Designing an antibody Fv against a cystatin-A-like protein

The target is a cystatin-A-like protein from Ovalentaria: MTDFCHEGWSETEPATEEIQRICDEVKGQVEERTNTKYGIFRALQYRSQVVEGMNYLIKIHAGGFIYLHVMVFEAYGGKLSVIGVEEGHTKEDPLVPF

The starting Fv is: VH: EVQLVESGGGLVQPKGSLKLSCAASGFTFSKKMMNWVRQAPGKGLEWVARILSKKIDYVTYYADSVKDRFTISRDDSQSMLYLQMNNLKTEDTAMYYCVRGNGDYWGQGTSVTVSS VL: DIQMTQSPASLSASVGETVTITCRASGNVHSYLAWFQQKQGKSPQLLVYNAKKLADGVPSRFSGSGSGTQYSLKINSLQPEDFGSYYCQHYRGAQLTFGGGTKLEIK

Predicted structure:
Amino acid sequence: MTDFCHEGWSETEPATEEIQRICDEVKGQVEERTNTKYGIFRALQYRSQVVEGMNYLIKIHAGGFIYLHVMVFEAYGGKLSVIGVEEGHTKEDPLVPF
Amino acid sequence: EVQLVESGGGLVQPKGSLKLSCAASGFTFSKKMMNWVRQAPGKGLEWVARILSKKIDYVTYYADSVKDRFTISRDDSQSMLYLQMNNLKTEDTAMYYCVRGNGDYWGQGTSVTVSS
Amino acid sequence: DIQMTQSPASLSASVGETVTITCRASGNVHSYLAWFQQKQGKSPQLLVYNAKKLADGVPSRFSGSGSGTQYSLKINSLQPEDFGSYYCQHYRGAQLTFGGGTKLEIK
């Protein structure tokens, strides 16, 4: 009988206002990693995972045909860190943890 | 089989000290955050302290009611969790539970009575 | 930290009845909410996590619901073994915050 509260990723969900605020807060970190400035930075969907803190995997429309999958860690206390960025996705690509 | 076994409880006078232990087995202890949660007689559950895994540098958090008096620690090599309780108050009288993660496994508890 | 207000504090019911226990959070806990059962003289046991997911081995007569700041635990067709205390708990953050508990007694 094993049940772990913090091992699984959620199903994919539509982005909320809170997820958009996370994206806006980490936009600079994403831009630094991709060496690109984005005019549009709109969260479309996300998945979350309870860890020692919270992980978010977010699908971001960054203008035109540019879709990013961004992994964000939220530490206890609310500090947000980008821990991964996958470029070159499509709107339809599923969110797969990396 | 996950097991958490607390020990070290007992009767102690106010302003005294006591160290609780929790022996863990049945899982990779070093990868799990751990907690102490207490329950005063006839009362509800109160979270006391948390210690994160080695991956997050064993960072600790405490309830305001015990901050600066209690110290949570762990020994991953022995799969042991500890709670050092100093300057005890009658309000600290409770059953103390060792709790894994966000509460998926609980020990059976060890009783602490602080009384003059 | 986000506080949990649990109601009712006590509840009397008969075997076969359906009961609902509620928790209100002082801020959004984003469904990172668990329910625990504590039988007299025993440690708490996990019933529900992520607001709606049943822990392994928990009977389907238990169900969790809610989102945001409002959450409920429903127990259909109460059985003799269901009497005891119930606690909600959020895990949205560093600490575990519990509701005040509900003592479910046989009528």

The site spans the target's N-terminal stretch from M1 to E7, helix residue E18, the strands and loop from Y46 to Y56, and the region around Y76. Binder residues carry the prefix VH or VL, and all others belong to the target. Numbering is sequential along each chain, not by an antibody scheme. All structures and binding changes here are computed by a model, not measured. Each design is built on, and compared with, the best so far, called the incumbent.

Design 1. VH D104, in CDR-H3, rests against target D3 and F4. For binding, is VH D104L one to keep or toss? Prediction: either, as binding is essentially unaffected. The leucine retains only the D3 contact. Removing an acid beside another acid may offset the lost packing on F4. The starting Fv remains the incumbent.

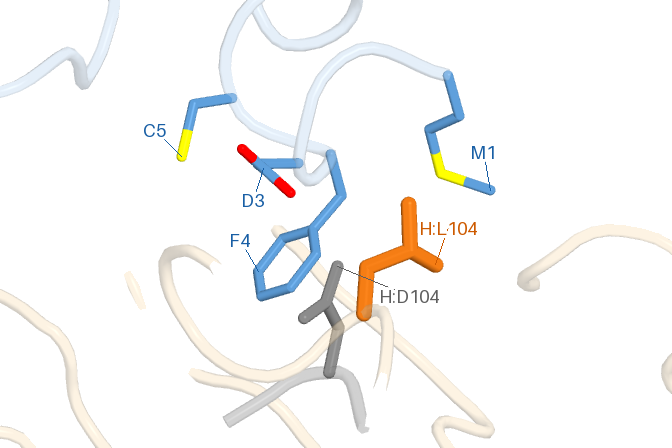
VH D104L is shown with the old side chain in gray, the new one in orange, and target M1, D3, F4 and C5 in blue. Only one of the repeated predictions is pictured each time, with dashes for its possible hydrogen bonds; the discussion ignores those that don't recur across predictions.

Design 2. VH I56 in CDR-H2 contacts target E52, while VH R100 in CDR-H3 just grazes D3. Might VH I56M/R100F bind more poorly? Prediction: no, it should bind better. The methionine reaches F73 as well as E52, and the phenylalanine settles against D3. Added packing is a plausible cause, though neither mutation can be credited alone. Both carry forward.

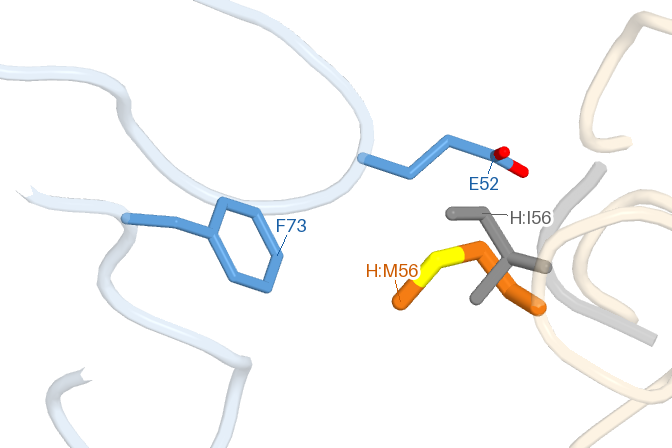
VH I56M is shown beside target E52 and F73.

Design 3. VL H30 in CDR-L1 hydrogen-bonds to target E18 in the starting model but only brushes it in the incumbent. What's the verdict on VL H30L? Prediction: favourable, with improved binding. The leucine lies against Y56, suggesting that a nonpolar side chain suits this edge of the site. Elsewhere, VH D104 gains a hydrogen bond to the C5 backbone and VH M56 leaves F73. The mutation is kept.

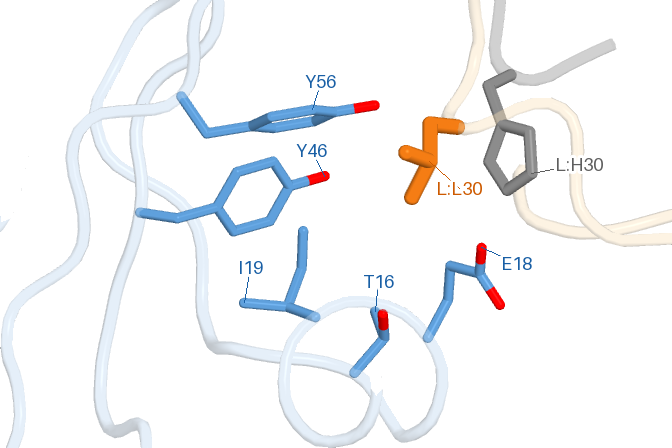
VL H30L is shown among target E18, I19, Y46 and Y56.

Design 4. In CDR-L3, VL R92 forms salt bridges with target E18 and E74, and VL G93 skims Y76. Does VL R92M/G93I make a better or a worse binder? Prediction: a far worse one. The methionine makes only glancing contact with V50 and M54, and the isoleucine gains nothing at Y76. Losing the positive charge that pairs with these acids is the likely cost, although replacing a flexible glycine may contribute. The incumbent stands.

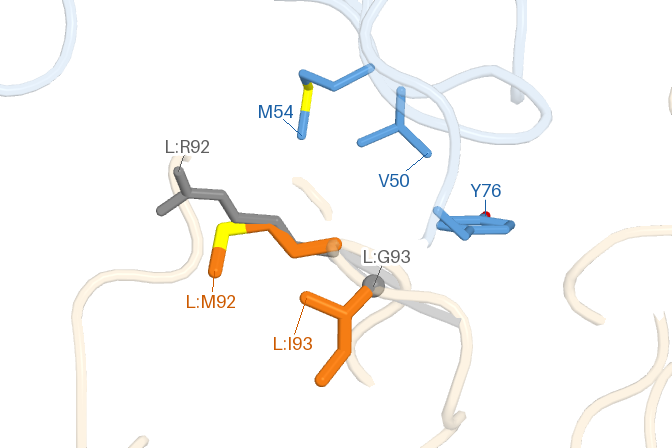
VL R92M/G93I is shown near target V50, M54 and Y76, with the old binder laid onto the new pose.

Design 5. VH R50 in CDR-H2 hydrogen-bonds to target Y76. Would dropping VH R50L from the panel mean missing a better binder? Prediction: no, it binds about the same. The leucine packs against Y76, so nonpolar contact can apparently stand in for the hydrogen bond. The arginine stays.

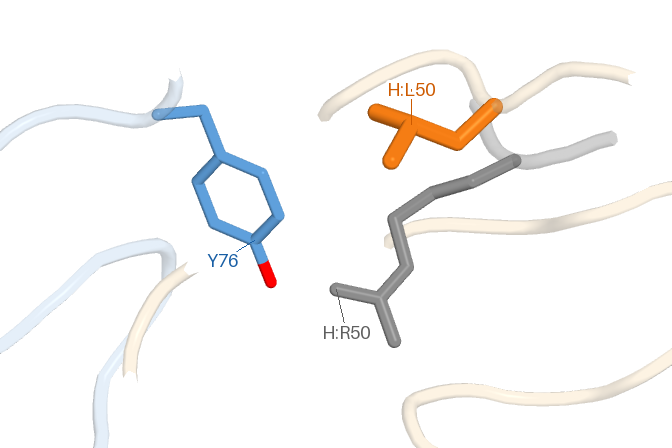
VH R50L is shown next to target Y76.

Design 6. VH N102 in CDR-H3 sits against target F4. What does VH N102H do to affinity? Prediction: it raises it. The histidine contacts C5 and V50 and hydrogen-bonds to the V51 backbone, while VH D104 loses its bond to C5. A ring with polar nitrogens probably suits a spot offering both nonpolar surface and exposed backbone. This becomes the incumbent.

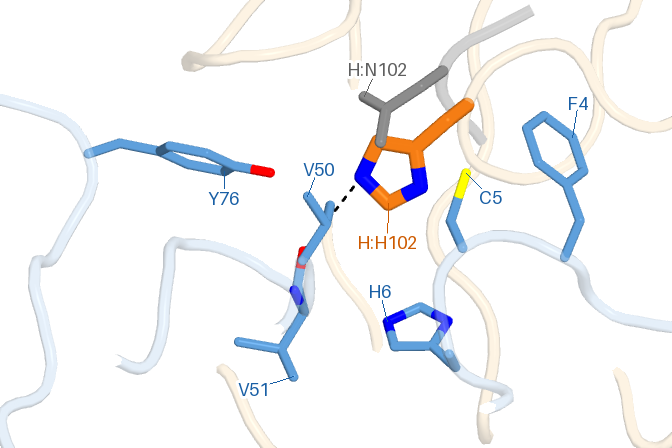
VH N102H is shown with target F4, C5, V50 and V51.

Design 7. In this incumbent, VH M56 lies against target E52 and F73, and VL L30 lightly touches Y46, M54 and Y56. Should we keep or toss VH M56K/VL L30H? Prediction: toss it, as binding worsens sharply. The lysine contacts E52 without forming a salt bridge and loses F73, while the restored histidine hydrogen-bonds to E18. Undoing design 3 probably explains part of the drop, and the lost F73 packing may add to it. An extra hydrogen bond need not repay lost nonpolar contact.

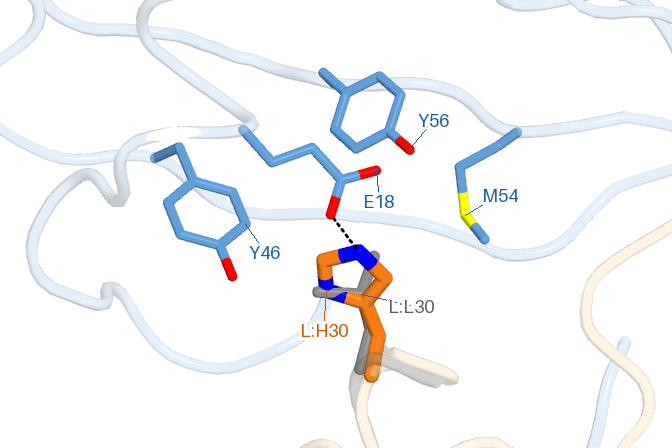
VL L30H is shown among target E18, Y46, M54 and Y56.

Design 8. VL Y32 in CDR-L1 hydrogen-bonds to the side chain and backbone of target S48 and packs against S48, V50 and M54. VL G93 hardly reaches Y76. Might VL Y32F/G93L bind more poorly? Prediction: yes, poorer binding is expected. Phenylalanine preserves the packing but lacks the hydroxyl for those bonds, and the leucine still only skims Y76. The bonds from VH H102 to V51 and VL R92 to Y56 also disappear. The missing hydroxyl is a reasonable suspect, though its effect is not isolated. Neither mutation is kept.

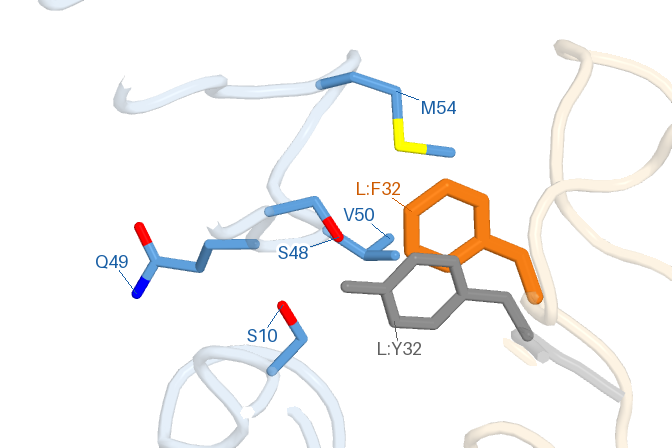
VL Y32F is shown facing target S48, Q49, V50 and M54.

Design 9. VH D104 now contacts target F4 and hydrogen-bonds to its backbone, close to the like charge of D3. VL V29 in CDR-L1 has no stable target contact. What's the verdict on VH D104E/VL V29I? Prediction: favourable, as binding improves. The glutamate keeps the backbone bond and spreads across T2, D3 and F4, although the like charges remain close. VH Y105 gains contact with T2, and VL K53 forms a salt bridge with E7. The longer acid may fit the N-terminus better, but the isoleucine, still without steady contact, could help indirectly. Both carry forward.

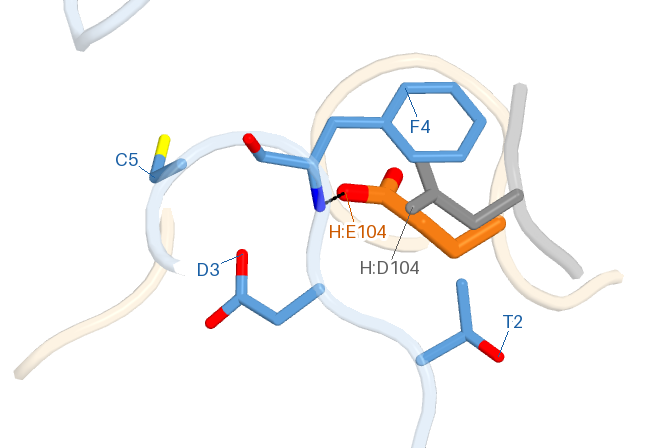
VH D104E is shown along target T2, D3, F4 and C5.

Design 10. VL Y32 now bonds to the target Q49 backbone as well as to S48, while VL N50 in CDR-L2 grazes E7. Does VL Y32R/N50I give a better or a worse binder? Prediction: a worse one. The arginine keeps the S48 bonds and the packing partners but loses the Q49 bond, and the isoleucine remains marginal at E7. A flexible, charged chain may cover V50 and M54 less well than a ring does, though either mutation could be responsible. The incumbent holds.

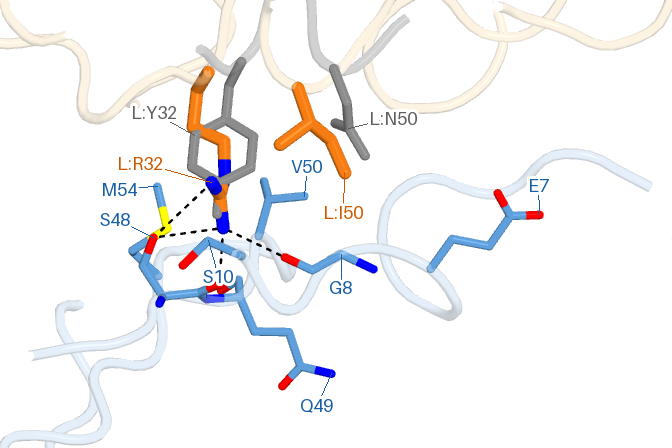
VL Y32R/N50I is shown with target E7, S48, Q49, V50 and M54.

Design 11. VH M33 in CDR-H1 leans on target E52, and VH L52 in CDR-H2 on Y76. Would skipping VH M33N/L52K mean missing a better binder? Prediction: no, drop it, because binding declines steeply. The model cannot place this variant reliably, so there are no new contacts to interpret. Turning both nonpolar side chains polar may remove packing that holds VH against these target loops.

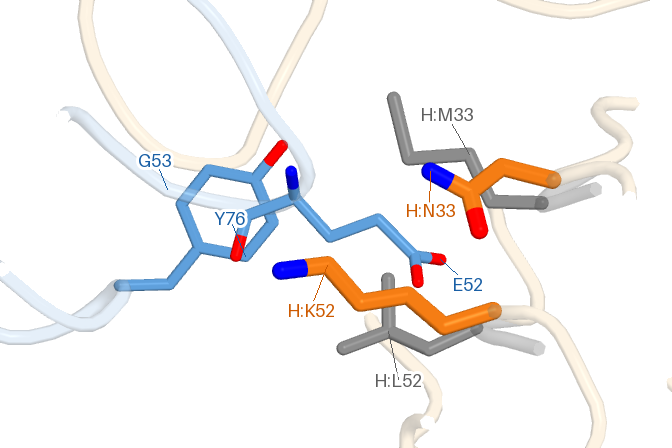
VH M33N/L52K is laid onto the earlier design's pose, near target E52, G53 and Y76.

Design 12. VL Y91 in CDR-L3 packs against target F4 and V50, while VL G93 has only faint contact with Y76. What does VL Y91P/G93I do to affinity? Prediction: it lowers it greatly. No dependable bound arrangement emerges. Proline removes the aromatic ring, and both substitutions restrict the backbone, so lost packing and a distorted loop are each plausible. The pair is discarded.

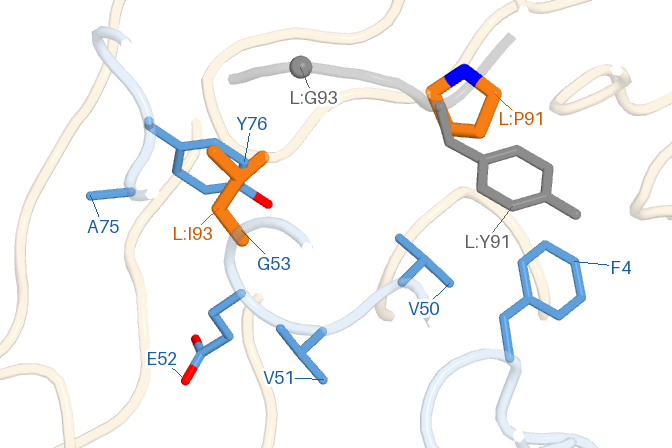
VL Y91P/G93I is laid onto the earlier design's pose, near target F4, V50 and Y76.

Design 13. VH S53 in CDR-H2 hydrogen-bonds to target E52 through both its backbone and its side chain, and VL Y32 bonds to S48 and Q49. Is VH S53L/VL Y32F one to keep or toss? Prediction: toss it, as binding is much weaker. The leucine scarcely meets E52, and the phenylalanine packs without hydrogen bonds. VH M33 also loses E52, and VH H102 loses V50 and V51. Removing polar anchors from both chains seems to shift the interface, and new CDR-L1 contacts with E18 and I19 do not compensate.

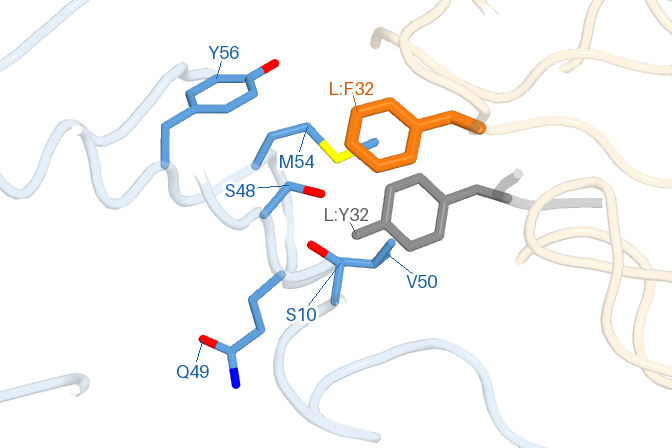
VL Y32F is shown beside target S48, Q49, V50, M54 and Y56.

Design 14. VH G26 in CDR-H1 brushes target M1, and VH R50 both bonds to and packs against Y76. Might VH G26L/R50Q bind more poorly? Prediction: yes, weaker binding is expected. The leucine finds no lasting contact, the glutamine hardly reaches Y76, and VL A94 loses that ring too, although VH H102 gains a bond to it. Since VH R50L is tolerated, reduced Y76 packing is a likelier cause than lost charge. Replacing the glycine may also matter. The incumbent is unchanged.

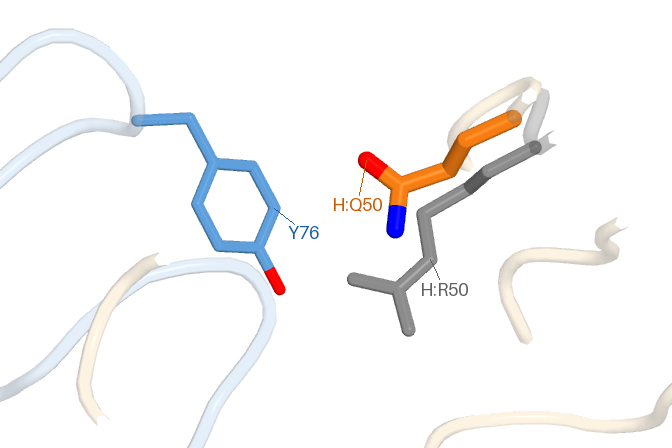
VH R50Q is shown next to target Y76.

Design 15. VH L52 rests on target Y76, and VL Y32 holds its hydrogen bonds to S48 and Q49. What's the verdict on VH L52V/VL Y32F? Prediction: unfavourable, with weaker binding. The valine still contacts Y76, and the phenylalanine covers S48, Q49, V50 and M54 without bonding to them. Every design containing VL Y32F fares worse, which points to the hydroxyl, although that mutation is never tested alone. Neither change is adopted.

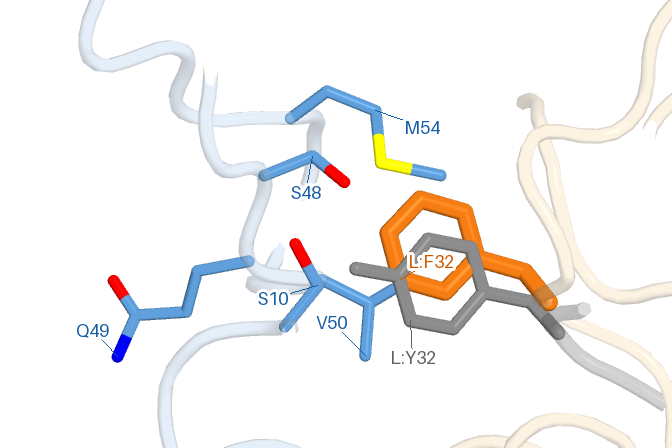
VL Y32F is shown with target S10, S48, Q49, V50 and M54.

The best overall is design 9, which carries VH I56M/R100F/N102H/D104E and VL V29I/H30L. It is predicted to bind far better than the starting Fv, and its interface is modelled with confidence.

Its sequence is: VH: EVQLVESGGGLVQPKGSLKLSCAASGFTFSKKMMNWVRQAPGKGLEWVARILSKKMDYVTYYADSVKDRFTISRDDSQSMLYLQMNNLKTEDTAMYYCVFGHGEYWGQGTSVTVSS VL: DIQMTQSPASLSASVGETVTITCRASGNILSYLAWFQQKQGKSPQLLVYNAKKLADGVPSRFSGSGSGTQYSLKINSLQPEDFGSYYCQHYRGAQLTFGGGTKLEIK

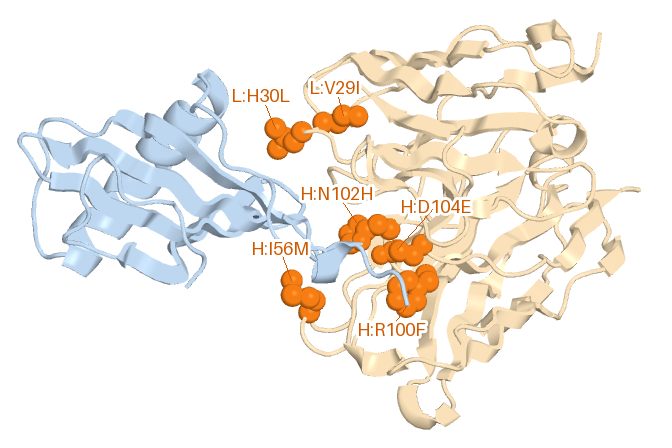
The final complex is shown with the target in pale blue, the binder in pale orange, and side chains that differ from the start as orange spheres.

What does this target want from a binder? The predictions favour a set of polar anchors surrounded by packing. The anchors are a tyrosine at VL 32 for target S48 and Q49, a small hydroxyl side chain at VH 53 for E52, and a positive charge at VL 92 for E18. Histidine at VH 102 combines both roles, contacting F4 and V50 while bonding to the V51 backbone.

Around these, the predictions favour an aromatic ring at VL 91 and nonpolar side chains at VH 33, VH 52, VH 56 and VL 30. VH F100 and VH E104 line the target's N-terminus, and VH 50 can be arginine or leucine, either of which engages Y76. Among the gains, only VL H30L and VH N102H are isolated, so the other preferences are less certain.

The predictions argue against stripping the anchors of their hydroxyls or charge, and against making the packing positions polar. They also give no support to proline at VL 91 or extra bulk at VL 93.